# Editing a nanobody against a response regulatory domain

The target, a response regulatory domain-containing protein from Actinomycetota: MATILLAGVDVFFRGKLEGLLPGHHLITADNIDPPDLVICDVSRIEPEEVADAYPDVPILGFTNHTDTAGLRRAHTAGFDQVIAKSAIDDRAKELVDQLLASVD

The starting binder, a 118-residue nanobody: QVQLVESGGGMVQPGGSLRLSCAASGFTFSEATMSWVRRAPGKGPEWVSTIRRNEKRKNYADSVKGRFTISRDNAKNTLYLQMNSLKPEDTALYYCAAYDKKVGQHHWGQGTQVTVSS

Predicted structure:
Amino acid sequence: MATILLAGVDVFFRGKLEGLLPGHHLITADNIDPPDLVICDVSRIEPEEVADAYPDVPILGFTNHTDTAGLRRAHTAGFDQVIAKSAIDDRAKELVDQLLASVD
Amino acid sequence: QVQLVESGGGMVQPGGSLRLSCAASGFTFSEATMSWVRRAPGKGPEWVSTIRRNEKRKNYADSVKGRFTISRDNAKNTLYLQMNSLKPEDTALYYCAAYDKKVGQHHWGQGTQVTVSS
Repeated sequence: MATILLAGVDVFFRGKLEGLLPGHHLITADNIDPPDLVICDVSRIEPEEVADAYPDVPILGFTNHTDTAGLRRAHTAGFDQVIAKSAIDDRAKELVDQLLASVD
Repeated sequence: QVQLVESGGGMVQPGGSLRLSCAASGFTFSEATMSWVRRAPGKGPEWVSTIRRNEKRKNYADSVKGRFTISRDNAKNTLYLQMNSLKPEDTALYYCAAYDKKVGQHHWGQGTQVTVSS
């Protein structure tokens, strides 16, 4: 069980992620302790600000499949994985598991 | 004055190896997220790899995973890219990029050419 921060994630995608990740604790508000993982909607929040705020935490970003500049921007900001919004149902659980396993 | 100076490019046959370096100055290198981005002839920029300030958070484009290794030496203000098992499609101008949070800007080098002849 991990604590996962949702950054810039709207109510629709929050509900979707809660259904896909029932074994984890999803939060939407900053706290003193860093999360184990951040999931970020790149279309709603600047990726550099997220990576700067959580420099040691793995980050999974998502954006529209047509947003090639946003994809590159998120990668250069240090995001560990970035996927299309349409891939969340199929890939979110797998990627979260992979990123959490990469944490020392 | 911010500088990023890439070196280590050259011509190599397929299957060969190269090690790129990027010497950085003029910003706090140890706090910066560092990236390699490449531009092949006639194509737009392609992200290759990124390493965060704590060296442990590294990521790679699918096309280079398992062949390229990014690393950094914060004491020397230097970013590296070890490129193994090179392919003709790796031919490109390779740029070093830094995100400098103090000014909220990305800095870019002028690039180093890698040519893999088939």

Residues are numbered sequentially along each chain, without an antibody numbering scheme. Every structure here, and every verdict on whether an edit strengthens, weakens or preserves binding, is computed rather than measured.

The site on the target includes the acidic helix residues E48 and D52, a loop running from Y54 to P58, and a second helix bearing R72, H75 and T76 that leads into G78 and D80. The nanobody's CDR3 faces the acidic pair, CDR2 lies along the loop and D80, and framework residues P45 and W47 rest against the second helix. Each mutant is compared with the parent sequence, meaning the best design so far.

## H106F

With H106F in CDR3, the binder is predicted to be on par with the parent sequence. Histidine hydrogen-bonds to the target's E48 and touches T76. Phenylalanine keeps only the T76 contact, which suggests that the hydrogen bond contributes little. H106 stays.

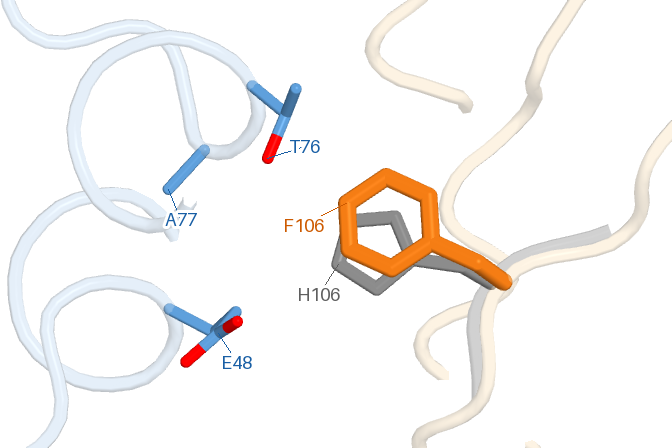
H106F, with the old side chain in gray, the new one in orange, and target residues E48, T76 and A77 in blue. These views use one predicted model apiece and draw its polar contacts as dashes; the text counts only contacts that most of the models share.

## R57I

Predicted binding by the R57I mutant trails that of the parent sequence. This CDR2 arginine lies against the target's D56 and P58 and forms a salt bridge with D80. Isoleucine cannot make that bridge, and its branched shape may fit too poorly to compensate, though the mutant cannot be placed reliably enough to tell.

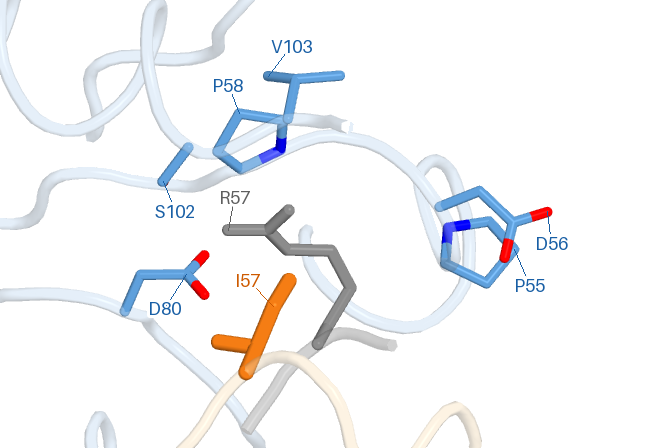
R57I beside target residues D56, P58 and D80.

## R52F

When R52F is introduced into CDR2, the modelled complex is about as tight as before. Arginine pairs with the target's D80 and hydrogen-bonds to the backbone of Y54, P55, V57 and G78. Phenylalanine simply rests against G78 and D80.

The binder also shifts: its R53 gains a salt bridge to target D56 as its N54 lets go, and its Y99 gains a hydrogen bond to target D52. These gains may offset the losses. The edit is not kept.

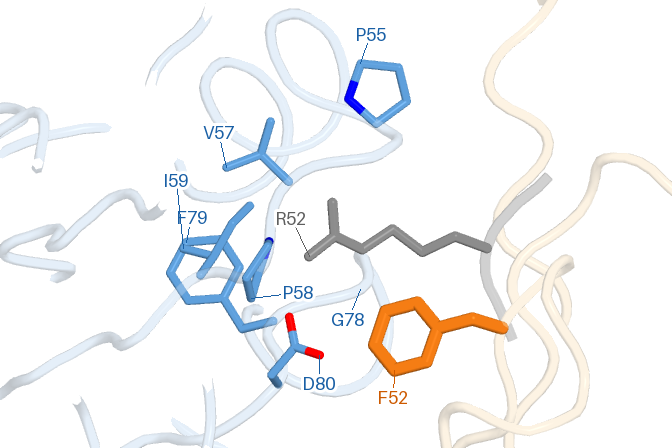
R52F among target residues P55, V57, G78 and D80.

## R57P

R57P seems strongly unfavorable to predicted binding. The arginine's bridge to target D80 is no longer possible, and no dependable bound structure emerges. Proline also restricts the backbone and lacks an amide hydrogen, so it may distort CDR2.

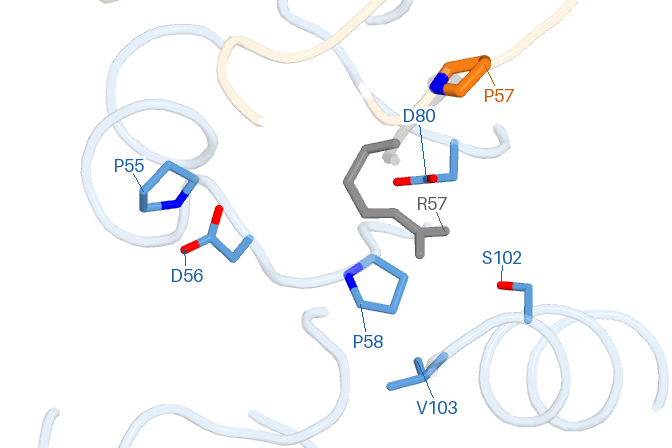
R57P laid onto the parent's pose, near target residues D56, P58 and D80.

## N59D

For N59D, the computed call is far worse. This CDR2 asparagine hydrogen-bonds to the target backbone at F79 and D80. The mutant's placement is uncertain, but aspartate removes a hydrogen-bond donor and would put a negative charge beside D80, either of which could hurt.

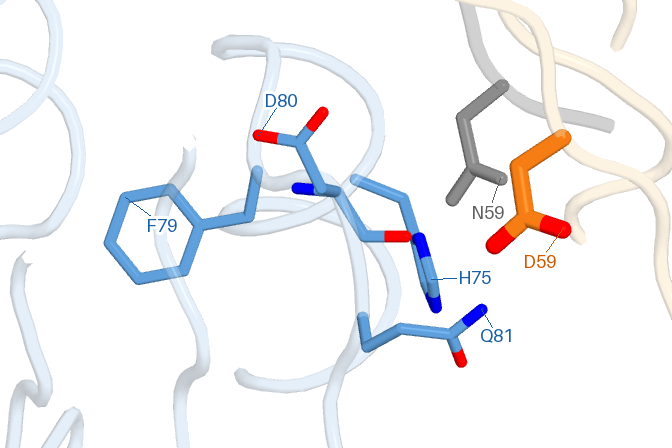
N59D near target residues F79, D80 and Q81.

## T50R

The predicted effect of T50R on binding is highly unfavorable. The small CDR2 threonine hydrogen-bonds to the backbone of target H75. Arginine is probably too large for such close quarters, although there is no trustworthy model of its contacts.

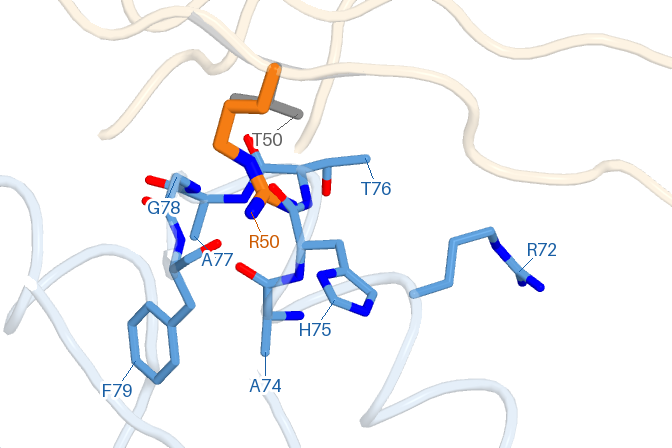
T50R laid onto the parent's pose, near target residues H75, T76 and G78.

## Y99R

Y99R in CDR3 is predicted to make a better binder than the parent sequence. Tyrosine touches the target's E48, and arginine keeps that contact while adding a salt bridge to D52. A positive charge plausibly suits this acidic pair.

Elsewhere, the binder's K101 gives up its own bridge to D52, and its R53 gains one to target D56. Y99R is carried forward.

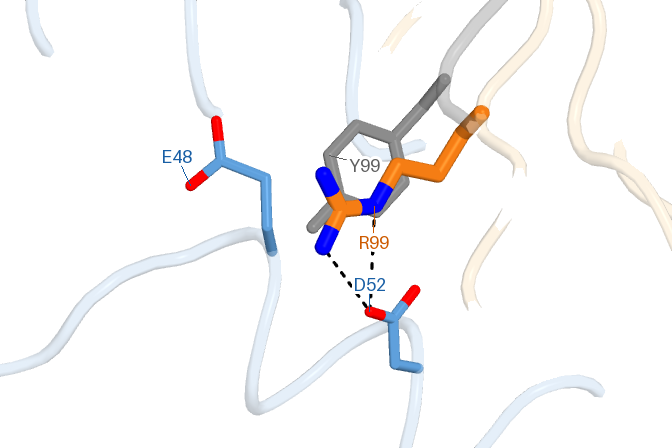
Y99R with target residues E48 and D52.

## R52S

Computed binding by the R52S mutant falls far behind that of the new parent sequence. Arginine spans the gap to the target's loop backbone and D80, while the serine mutant has no convincing bound arrangement. Since uncharged phenylalanine is tolerated here, lost bulk is a likelier cause than lost charge.

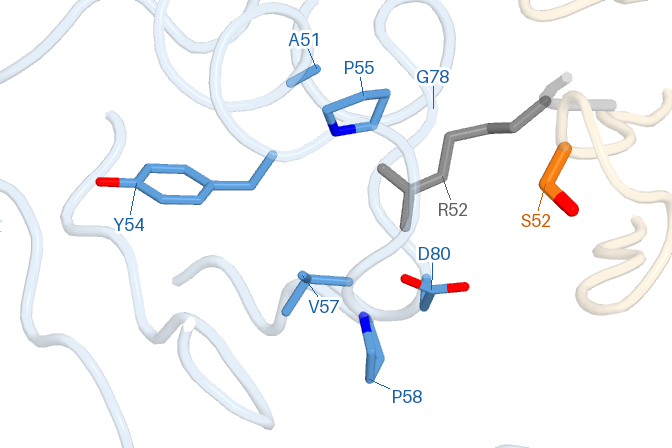
R52S among target residues Y54, V57, G78 and D80.

## H106R

With H106R introduced, the complex is expected to be weaker. Histidine only grazes the target's E48 and T76 in this parent. The new arginine forms a salt bridge with E48, and so does the binder's R99. These contacts look helpful and do not explain the decline.

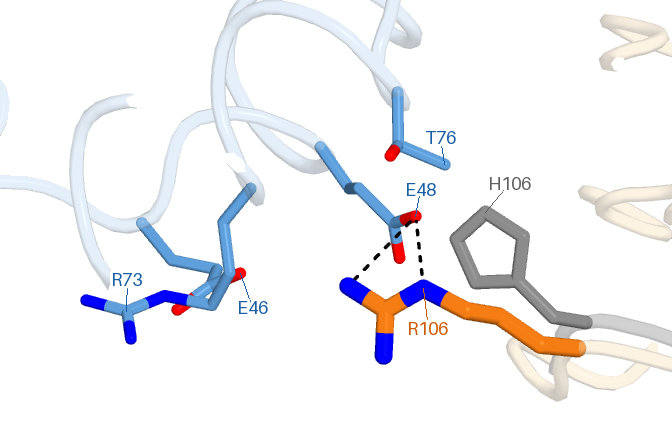
H106R near target residues E48 and T76.

## R57L

Placed in the parent sequence, R57L appears strongly favorable to predicted binding. Arginine here touches the target's P58, bridges to D80 and hydrogen-bonds to S102. Leucine drops the polar bonds and nestles against P58, D80 and V103. The binder's T33, S35 and V37 also pick up contacts with target G78, T76 and R72, respectively.

Proline and valine offer a nonpolar surface that leucine may fit especially well. Isoleucine's poorer result suggests that shape matters, since it branches closer to the backbone, though that mutant also lacks Y99R. R57L joins the parent sequence.

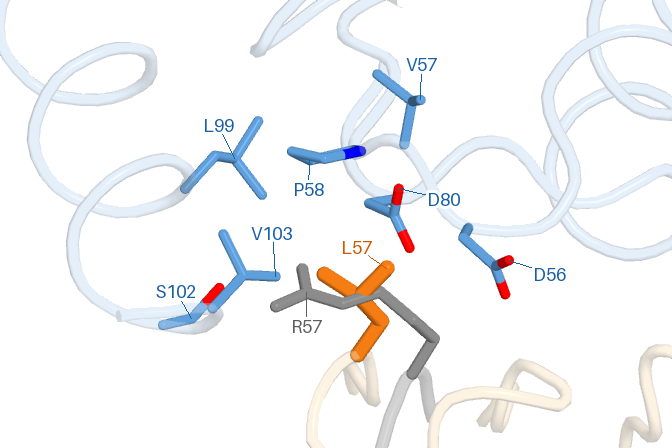
R57L with target residues P58, D80, S102 and V103.

## R99K

The prediction for R99K is much worse. Arginine touches target E48 and pairs with D52, whereas the lysine mutant cannot be positioned with confidence. Positive charge alone seems insufficient, perhaps because the site needs arginine's longer reach and flat tip.

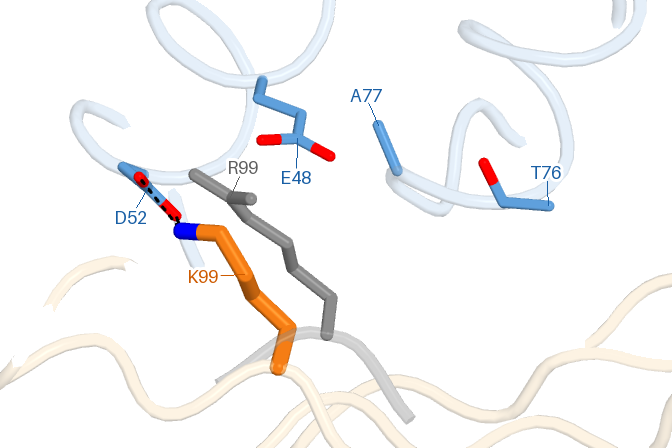
R99K beside target residues E48 and D52.

## R99F

R99F has a sharply unfavorable effect on modelled binding. The mutant's contacts are uncertain, but phenylalanine has no polar group to replace arginine's bond with target D52, which may account for the loss.

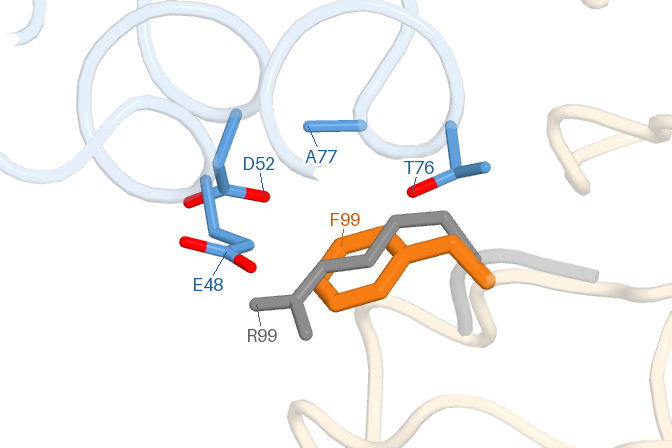
R99F near target residues E48, D52 and A77.

## R99Y

R99Y, which restores the starting residue, is predicted to give a poorer binder than the parent sequence. Tyrosine lies against the target's E48, D52 and A77, and replaces the salt bridge to D52 with a hydrogen bond. That bond may be why it costs less than phenylalanine.

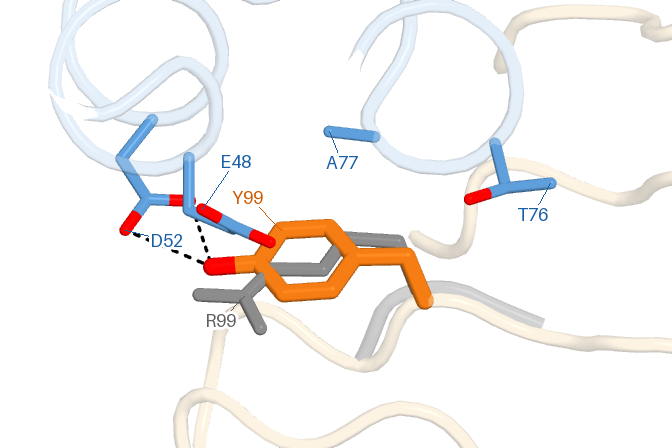
R99Y with target residues E48, D52 and A77.

## R99E

Expected binding by the R99E mutant lags far behind that of the parent sequence. The salt bridge to target D52 gives way to two negative charges close together, which probably repel. The binder's T33 and V37 lose contacts as well. R99 stays.

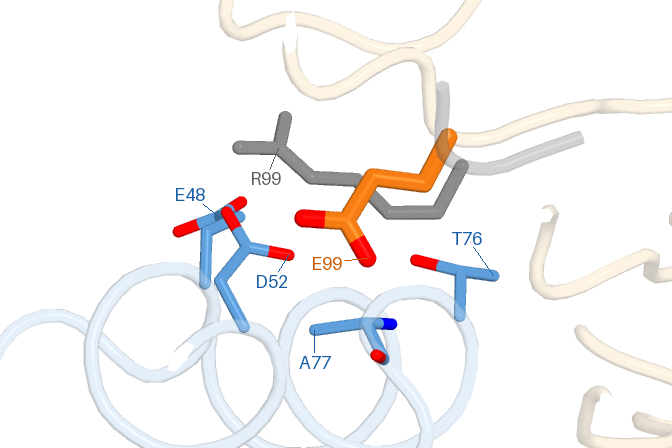
R99E next to target residues E48 and D52.

## K101H

When K101H is introduced into CDR3, the predicted complex is tighter. Lysine in this parent touches target D52 and hydrogen-bonds to its backbone, without a salt bridge. Histidine hydrogen-bonds to D52 and rests against both it and A51. With the binder's R99 already supplying the charge, a compact polar ring may be more useful here. K101H is carried forward.

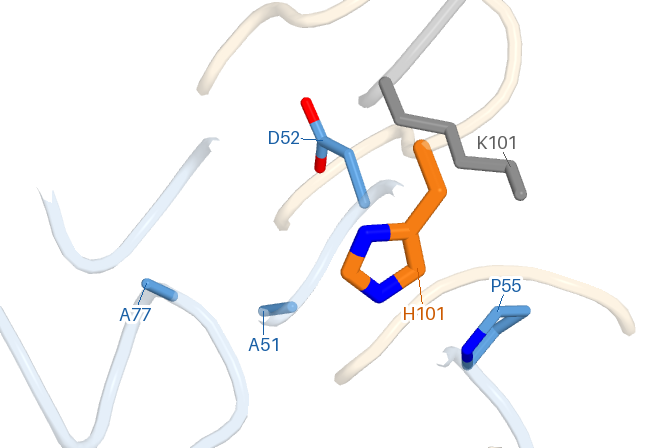
K101H with target residues A51, D52 and P55.

## R52K

R52K appears to make little difference to predicted binding. Lysine keeps the salt bridge to target D80 and the backbone hydrogen bonds to V57 and G78. It loses those to Y54 and P55, which therefore seem dispensable. The parent sequence keeps R52.

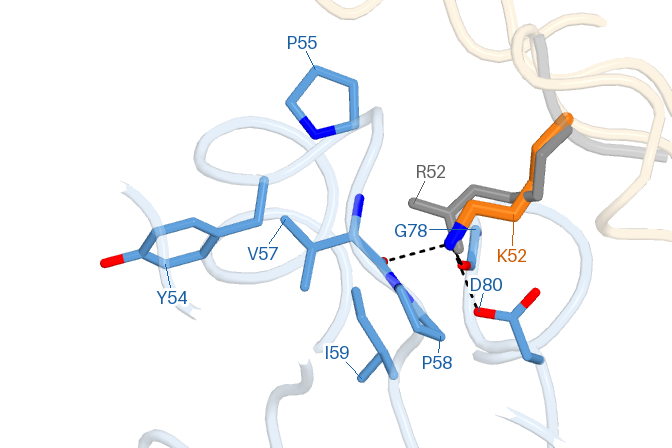
R52K among target residues V57, G78 and D80.

## The final design: R57L, Y99R and K101H

The best design overall: QVQLVESGGGMVQPGGSLRLSCAASGFTFSEATMSWVRRAPGKGPEWVSTIRRNEKLKNYADSVKGRFTISRDNAKNTLYLQMNSLKPEDTALYYCAARDHKVGQHHWGQGTQVTVSS

It is predicted to bind far better than the starting nanobody, and its interface is modelled with confidence.

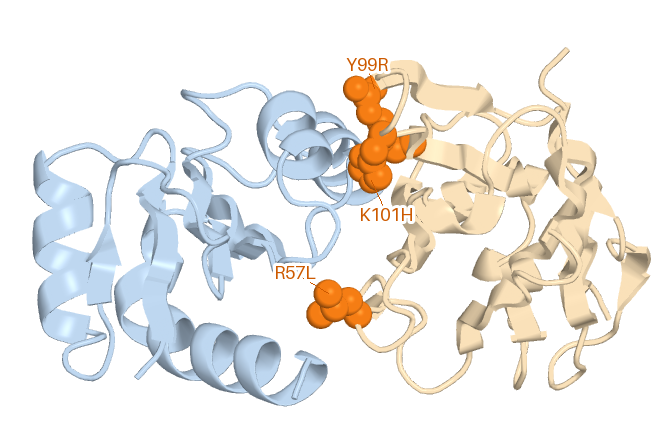
The whole final complex, with the target in pale blue, the binder in pale orange, and the side chains changed by R57L, Y99R and K101H as orange spheres.

## What this target wants from a binder

Against the target's acidic E48 and D52, the predictions favor arginine at binder position 99, with histidine beside it at 101. Lysine, phenylalanine and glutamate at 99 are all very costly, and tyrosine less so. More positive charge is not automatically helpful, as arginine at 106 shows.

In CDR2, the predictions favor leucine at 57 against the target's P58 and V103, while isoleucine and especially proline fare poorly. Binder position 52 appears to need a long or bulky side chain that reaches target G78 and D80: arginine, lysine and phenylalanine serve, but serine does not.

The binder's small, neutral T50 and N59 hydrogen-bond to the target backbone, and the predictions favor keeping them over arginine at 50 or aspartate at 59. Framework residues V37, P45 and W47 complete the modelled interface along the target's R72 and H75, although no mutant tests them.